The target is the acid stress chaperone HdeA from Halieaceae.

Target sequence: MNKFNLVLSAVVVGTMSVSSWASADTGAADELMAALKECKADSAATKSAQSMIKKHGGKPTDDQVDDWVDEQDDKLFKCLDKKL

Starting binder sequence: SPDEQAMERFLGGLSRQDLENVLVAARESVKMLEQGEDDEDVMLPFILFLIRMHPKDDDLDPVLDSMMEQKTAEALKSFLELMIRVTEEQIARQ

A model of the two together, with the target as the first chain:
């Protein structure tokens, strides 16, 4: 099982174990990036998401992510809505 | 190379502590790729790590663009190894 938070926790601190990341909640940005991968979002949509994440200091709220998702084309929106 | 120049612009603006954090994160990411982790499962958290470190830094955008162009684990590993080398060089200048 390959969880986005496992890799992120290891990268951020470089020493954290799998169990350490499991005690921290996944952020809305982390979930969005994983969903974009699963939905095979094109480069333009992925860059738009990165820009939105940067605009919110790397830590957008669930509502800010949902607002961004609502702005995407129907195909991407439907896939993201299913995964989030 | 254009990748190295973009890295130098971004990394050259980081504090010593931020450079050391990049070094740790990049080395761990390379280790995960060597262990067979999927490239996107390593790349995406590393991208978020860089964004969260300096969300308003315009010099970050070309680095992220170049990283996203790395389509295999081997290409991503080589990209991260270059970043490690440039980071080590920036630390040595301080």
């Amino acid at each position: 099982m390959n969880k986005f938070n496992l890799v992120l926790s290891a990268v951020v601190v470089g020493t954290m174990s799998v169990s350490s990341w499991a005690s921290a909640d996944t952020g809305a940005a982390d979930e969005l990036m994983a969903a974009l991968k699963e939905c095979k979002a094109d480069s333009a949509a992925t860059k738009s998401a990165q820009s939105m994440i940067k605009k919110h200091g790397g830590k957008p709220t669930d509502d800010q992510v949902d607002d961004w998702v609502d702005e995407q084309d129907d195909k991407l929106f439907k896939c993201l809505d299913k995964k989030l | 190379s254009p990748d190295e120049q973009a890295m130098e612009r971004f990394l050259g603006g980081l504090s010593r502590q931020d450079l050391e954090n990049v070094l740790v994160a990049a080395r761990e990411s390379v280790k995960m790729l060597e262990q067979g982790e999927d490239d996107e499962d390593v790349m995406l958290p590393f991208i978020l790590f860089l964004i969260r470190m300096h969300p308003k830094d315009d010099d970050l955008d070309p680095v992220l663009d170049s990283m996203m162009e790395q389509k295999t684990a081997e290409a991503l590993k080589s990209f991260l190894e270059l970043m490690i080398r440039v980071t080590e060089e920036q630390i040595a200048r301080q």

All structures and binding effects here are computed predictions, not experimental measurements.

## Mutant 1

The binder's Pro45, in helix 3, rests against target Phe4 and Val7. Does proline 45 to lysine reduce affinity?

Prediction: No, it raises it. The binder shifts, and Lys45 lies against target Trp21. Lysine probably suits the helix better and offers the ring a long side chain. This mutant becomes the parent, the design that later mutations build on.

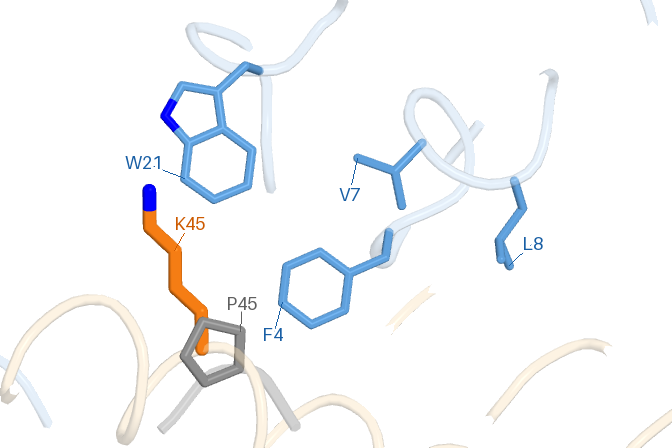
Proline 45 to lysine near target Phe4, Val7 and Trp21, with the old side chain gray, the new orange and the target blue. Here and below, any dashes link polar atoms that lie close in one sampled model; the description keeps to bonds found in a majority of the models.

## Mutant 2

Phenylalanine 49 to leucine is paired with aspartate 65 to glutamate. The parent's Phe49 has no steady contact, and Asp65, in helix 4, forms a salt bridge with target Lys47. Does this mutant bind less well?

Prediction: Yes, less well. Leu49 reaches target Trp21 and Glu65 keeps the bridge, so the contacts do not explain the loss.

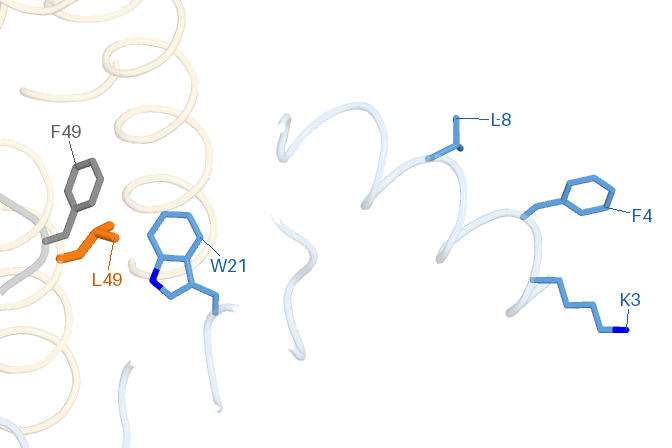
Phenylalanine 49 to leucine, with target Phe4, Leu8 and Trp21.

## Mutant 3

Helix 3 takes aspartate 41 to serine, lysine 45 to isoleucine, phenylalanine 46 to glycine and isoleucine 51 to alanine. On the target, Asp41 pairs with Lys37, Lys45 meets Trp21, and Ile51 meets Gln50 and Lys54; Phe46 has no steady partner. Would binding get stronger?

Prediction: No, it would weaken sharply, with no reliable binding position. Lost charge, lost bulk and a helix-loosening glycine could all contribute.

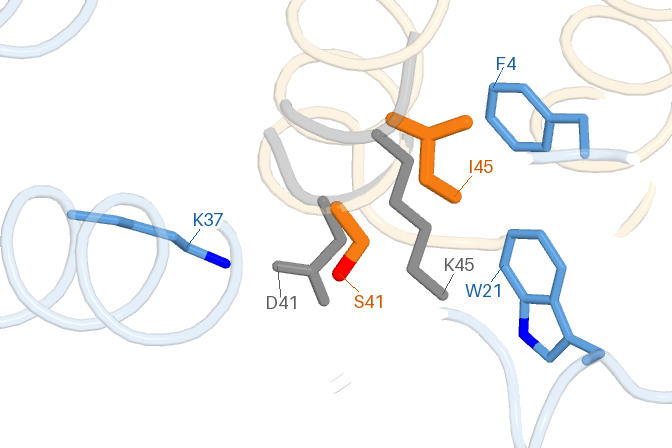
Lysine 45 to isoleucine and aspartate 41 to serine, overlaid on the parent's pose, with target Trp21 and Lys37.

## Mutant 4

The binder's Arg52, in helix 3, forms a salt bridge with target Asp30 and a hydrogen bond to the Gly58 backbone. Is arginine 52 to glutamate a gain, a loss or a wash?

Prediction: A large loss. Glu52 pairs with target Lys59 instead. That apparently cannot replace arginine's interactions, since glutamate repels Asp30 and cannot donate the hydrogen bond.

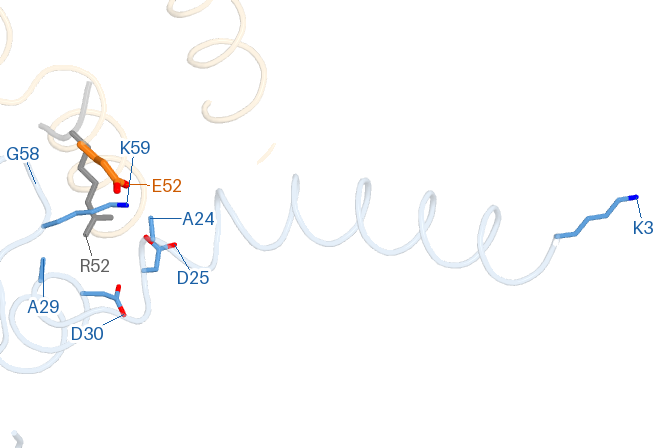
Arginine 52 to glutamate, with target Asp30, Gly58 and Lys59.

## Mutant 5

Leucine 48 to lysine comes with phenylalanine 49 to leucine. The binder's Leu48 nestles among target Ala29, Asp30, Met33 and Ile53, while Phe49 lacks a steady contact. Would this be a step backward?

Prediction: Yes, binding worsens greatly, and the docking becomes uncertain. Burying a charge in that mostly nonpolar patch is probably costly, though Leu49 may share the blame.

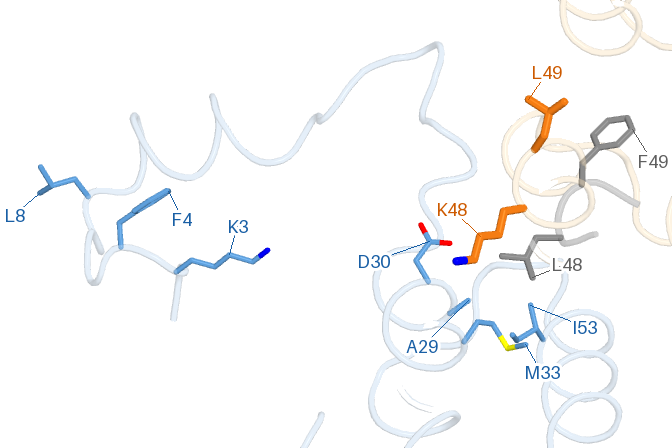
Leucine 48 to lysine and phenylalanine 49 to leucine, with target Ala29, Met33 and Ile53.

## Mutant 6

This mutant combines methionine 32 to serine, leucine 48 to glycine, isoleucine 51 to tyrosine and arginine 52 to glutamine. The old residues meet target Trp21, the Met33 patch, Gln50 and Lys54, and Asp30 and Gly58, respectively. Would the complex be more or less stable?

Prediction: Much less stable, with no convincing arrangement. Stripping nonpolar packing and a salt bridge together is a likely cause.

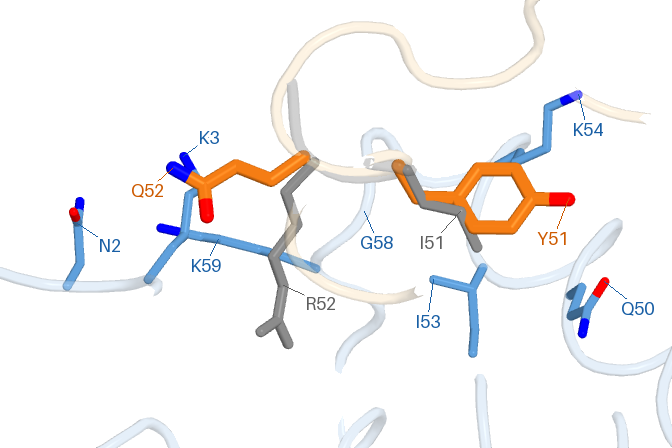
Arginine 52 to glutamine and isoleucine 51 to tyrosine, overlaid on the parent's pose, with target Gln50, Lys54 and Gly58.

## Mutant 7

The binder's Lys45 touches target Trp21, and its Met68, in helix 4, touches target Thr46. Do lysine 45 to methionine and methionine 68 to glutamate reduce affinity?

Prediction: Yes, sharply. The binder moves, Met45 meets target Val7, Leu8 and Val11, and Glu68 bonds with target Lys47 and Gln50. These new contacts may accompany a poorer overall fit.

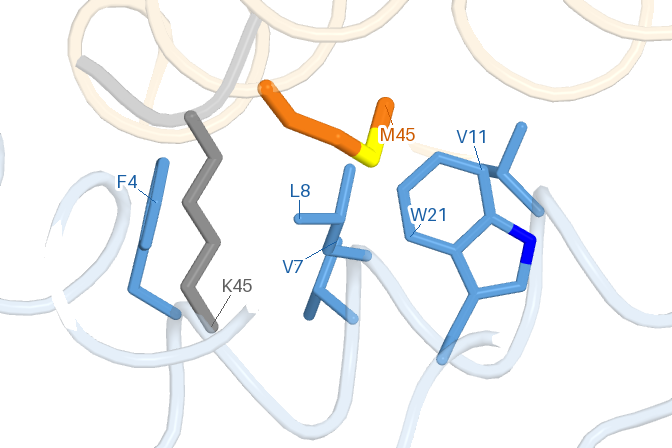
Lysine 45 to methionine, with target Val7, Leu8, Val11 and Trp21.

## Mutant 8

The binder's loop residue Asp38 forms a salt bridge with target Lys37, which Glu40 also touches. With aspartate 38 to phenylalanine and glutamate 40 to methionine, does it bind less well?

Prediction: Yes, far less well, and its placement is unclear. Removing both negative charges beside the lysine plausibly hurts.

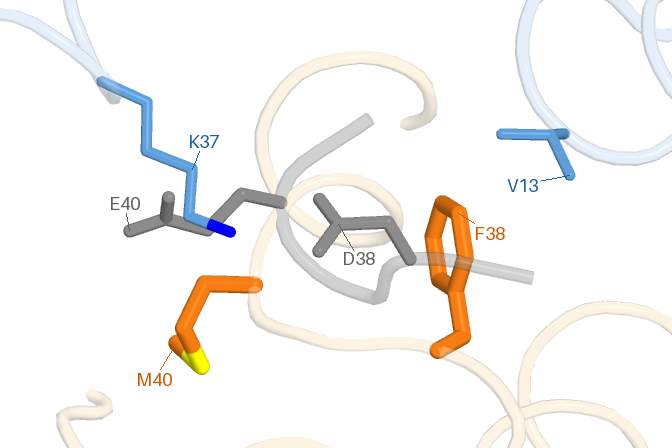
Glutamate 40 to methionine and aspartate 38 to phenylalanine, with target Val13 and Lys37.

## Mutant 9

The binder's Leu44 lies against target Met33 and Lys37, and Arg52 holds target Asp30 and Gly58. With leucine 44 to arginine and arginine 52 to histidine, would binding get stronger?

Prediction: No, it would weaken greatly. In a shifted complex, Arg44 takes over the Asp30 bridge and His52 touches target Lys59. Relocating the bridge seemingly fails to make up for Arg52.

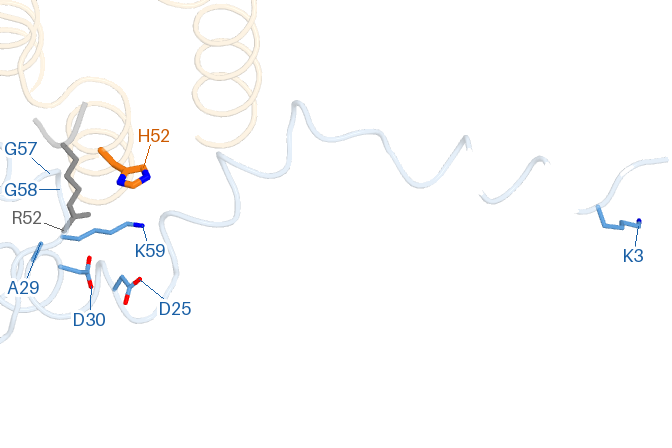
Arginine 52 to histidine, with target Asp30, Gly58 and Lys59.

## Mutant 10

The binder's Leu48 fills the target's Met33 patch, and Arg52 pairs with target Asp30. Are leucine 48 to tyrosine and arginine 52 to tryptophan together a gain, a loss or a wash?

Prediction: A large loss, without a dependable docking. The rings may crowd the site, and neither supplies a positive charge.

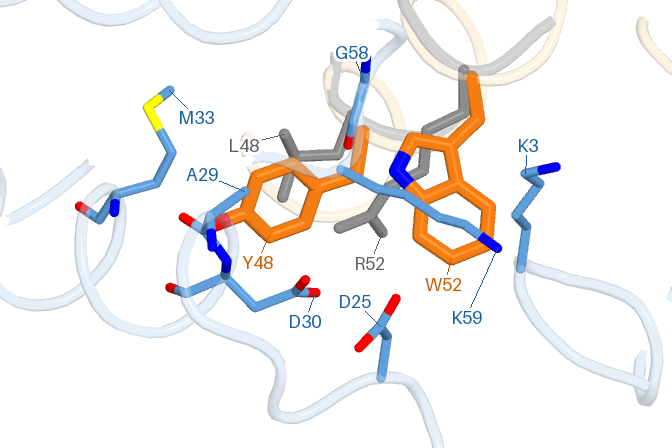
Arginine 52 to tryptophan and leucine 48 to tyrosine, overlaid on the parent's pose, with target Asp30, Met33 and Gly58.

## Mutant 11

Here the mutations are glutamate 40 to leucine, isoleucine 47 to valine, isoleucine 51 to lysine and aspartate 61 to asparagine. On the target, Glu40 touches Lys37, Ile47 grazes Met33 and Gln50, Ile51 meets Gln50 and Lys54, and Asp61 pairs with Lys54. Would this be a step backward?

Prediction: Yes, a long one, leaving no trustworthy complex. Target Lys54 would lose an acidic partner and gain a positive neighbor, which may explain it.

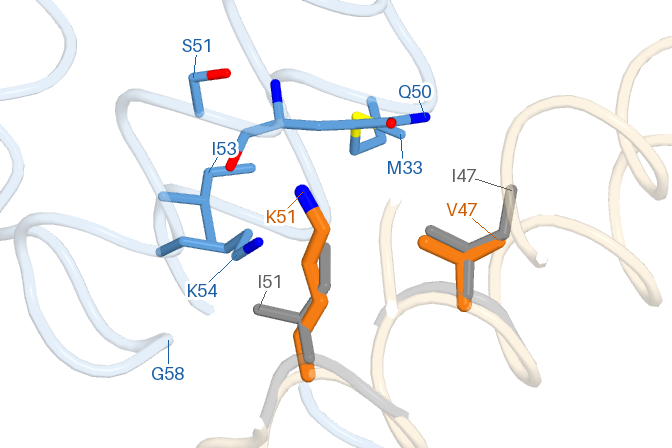
Isoleucine 51 to lysine and isoleucine 47 to valine, overlaid on the parent's pose, with target Met33, Gln50 and Lys54.

## Mutant 12

This mutant carries alanine 25 to phenylalanine, lysine 45 to leucine, phenylalanine 49 to tyrosine and isoleucine 51 to glutamine. Ala25 and Phe49 have no steady contacts; Lys45 meets target Trp21, and Ile51 target Gln50 and Lys54. Would the complex be more or less stable?

Prediction: Far less stable, with no clear binding position. Disturbed packing at 45 or 51 is plausible, but no mutation can be singled out.

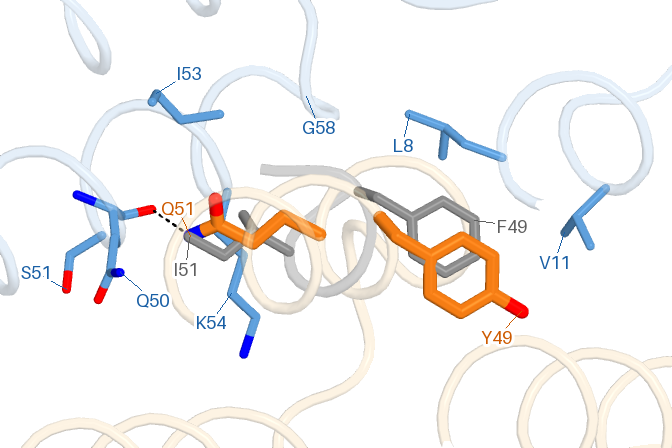
Isoleucine 51 to glutamine and phenylalanine 49 to tyrosine, with target Val11, Gln50 and Lys54.

## Mutant 13

The binder's Ala25, in helix 2, has no lasting contact, and its loop residue Asp57 brushes target Lys54. Do alanine 25 to isoleucine and aspartate 57 to tryptophan reduce affinity?

Prediction: Yes, greatly. Ile25 reaches target Trp21, while Trp57 only skims Lys54. The binder shifts, perhaps to accommodate the added bulk.

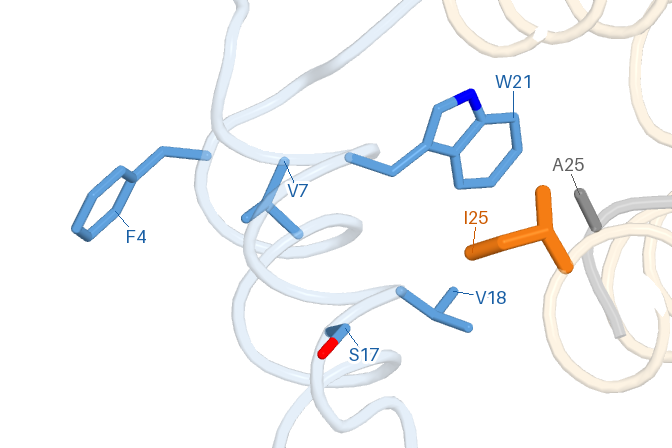
Alanine 25 to isoleucine, with target Val18 and Trp21.

## Mutant 14

Aspartate 57 to asparagine, alone, removes a binder charge that lies at the fringe of target Lys54. Does this mutant bind less well?

Prediction: No, about as well. Asn57 makes a backbone hydrogen bond with Lys54, and the charge seems dispensable. The parent stays unchanged.

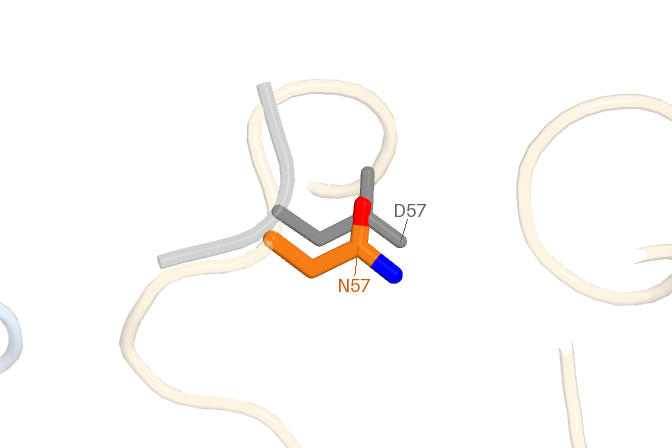
Aspartate 57 to asparagine, with no target residue close enough to draw.

## Mutant 15

The binder's Ile51 sits against target Gln50 and Lys54. With isoleucine 51 to methionine alone, would binding get stronger?

Prediction: No, it would weaken sharply. Met51 keeps both neighbors and adds target Ile53, so the contacts offer no explanation. Isoleucine's stiffer, branched shape may matter.

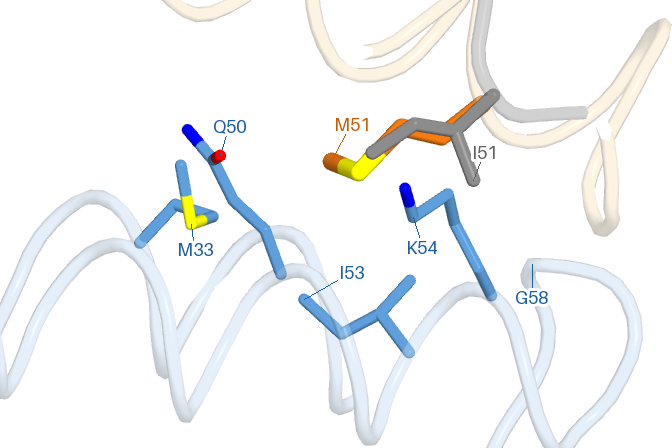
Isoleucine 51 to methionine, with target Gln50, Ile53 and Lys54.

## Mutant 16

The binder's Val24, in helix 2, has no steady partner, and Leu44 touches target Met33 and Lys37. Are valine 24 to glutamate and leucine 44 to asparagine a gain, a loss or a wash?

Prediction: A large gain. Glu24 reaches target Val18, and Asn44 keeps only Met33. Polar side chains may suit these positions, but the contacts reveal neither why nor which matters. Both enter the parent.

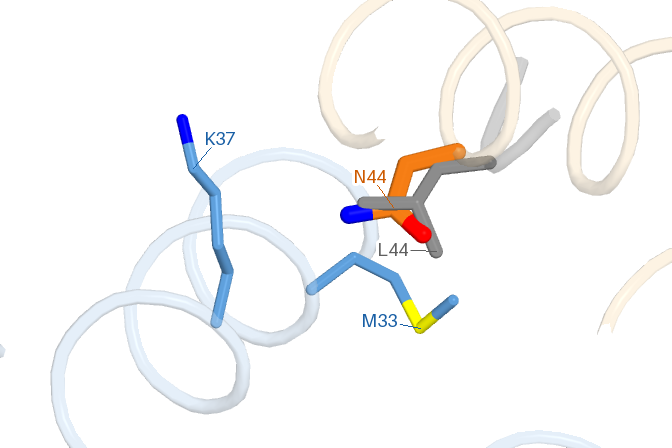
Leucine 44 to asparagine, with target Met33 and Lys37.

## Mutant 17

The new parent receives glutamate 40 to isoleucine, histidine 54 to phenylalanine, aspartate 57 to asparagine and proline 62 to aspartate. Glu40 touches target Lys37 and Asp57 grazes target Lys54; His54 and Pro62 have no steady contacts. Would this be a step backward?

Prediction: No, a step forward. Ile40 keeps the Lys37 contact. At target Lys54, Phe54 brushes past, Asn57 makes a backbone hydrogen bond and binder Leu60 closes in. Asp62 stays clear of the target but may steady helix 4. Asn57 alone made little difference earlier, and the credit cannot be divided. All four enter the parent.

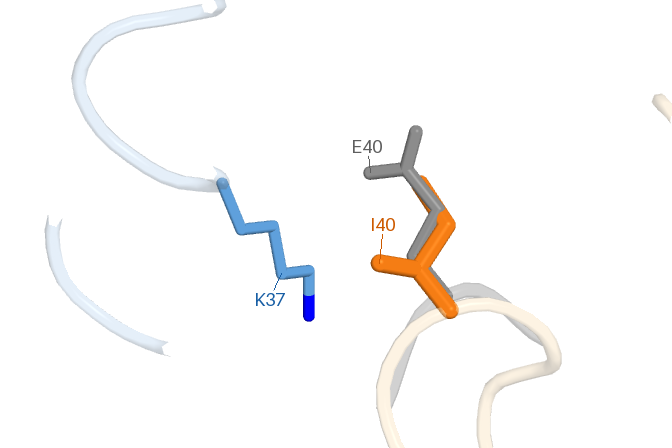
Glutamate 40 to isoleucine, with target Lys37.

## Mutant 18

This mutant combines serine 29 to asparagine, phenylalanine 46 to alanine, leucine 48 to phenylalanine and aspartate 65 to serine. Ser29 and Phe46 skim target Trp21, Leu48 fills the target's Met33 patch, and Asp65 pairs with target Lys47. Would the complex be more or less stable?

Prediction: Much less stable, with the docking in doubt. A crowded patch and a lost salt bridge are possible causes.

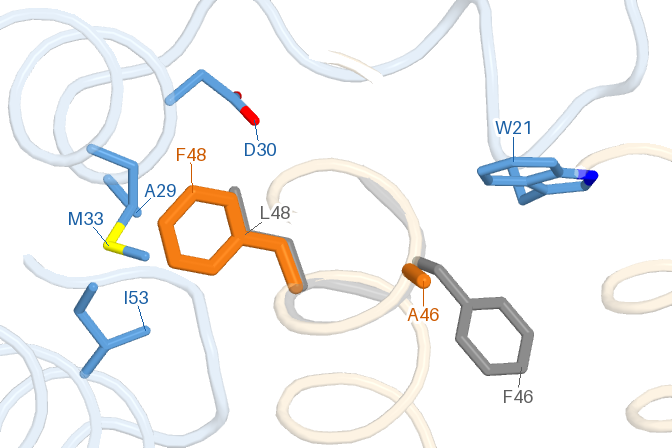
Leucine 48 to phenylalanine and phenylalanine 46 to alanine, overlaid on the parent's pose, with target Trp21, Met33 and Ile53.

## What does this target want?

The best design is mutant 17, which also carries the mutations of mutants 1 and 16. It is predicted to bind far better than the starting binder, through a confidently modelled interface.

Final binder sequence: SPDEQAMERFLGGLSRQDLENVLEAARESVKMLEQGEDDIDVMNKFILFLIRMFPKNDDLDDVLDSMMEQKTAEALKSFLELMIRVTEEQIARQ

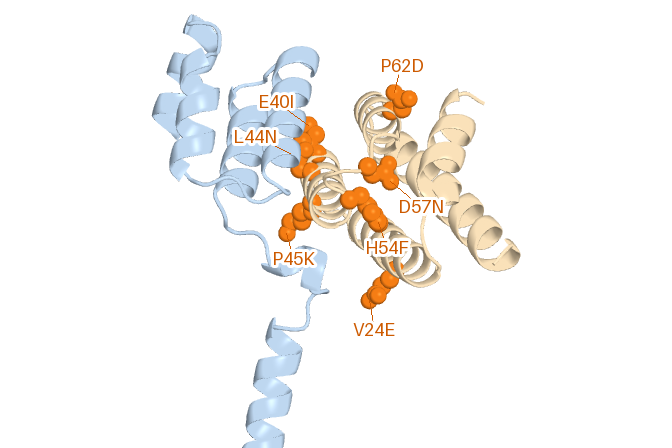
The final complex, with the target pale blue, the binder pale orange and side chains that differ from the start as orange spheres.

The predictions favor an interface centered on binder helix 3. Arg52 supplies a positive charge for target Asp25 and Asp30 and a hydrogen bond to the Gly58 backbone, while branched, nonpolar Ile51 fits against target Gln50, Ile53 and Lys54. Replacing either alone is very costly. Leu48 suits the target's Ala29, Met33 and Ile53 patch; every mutant that changes it fares far worse, though always with other mutations present.

Around this center, the predictions favor Lys45 against target Trp21 and acids facing the target's lysines: Asp38 and Asp41 for Lys37, Asp61 for Lys54 and Asp65 for Lys47. Polar Glu24 and Asn44 help as a pair, and position 40 can be nonpolar.

They argue against stripping those aspartates, putting charge or rings at 48, or giving up Arg52 or Ile51. An added contact is no guarantee of better predicted binding.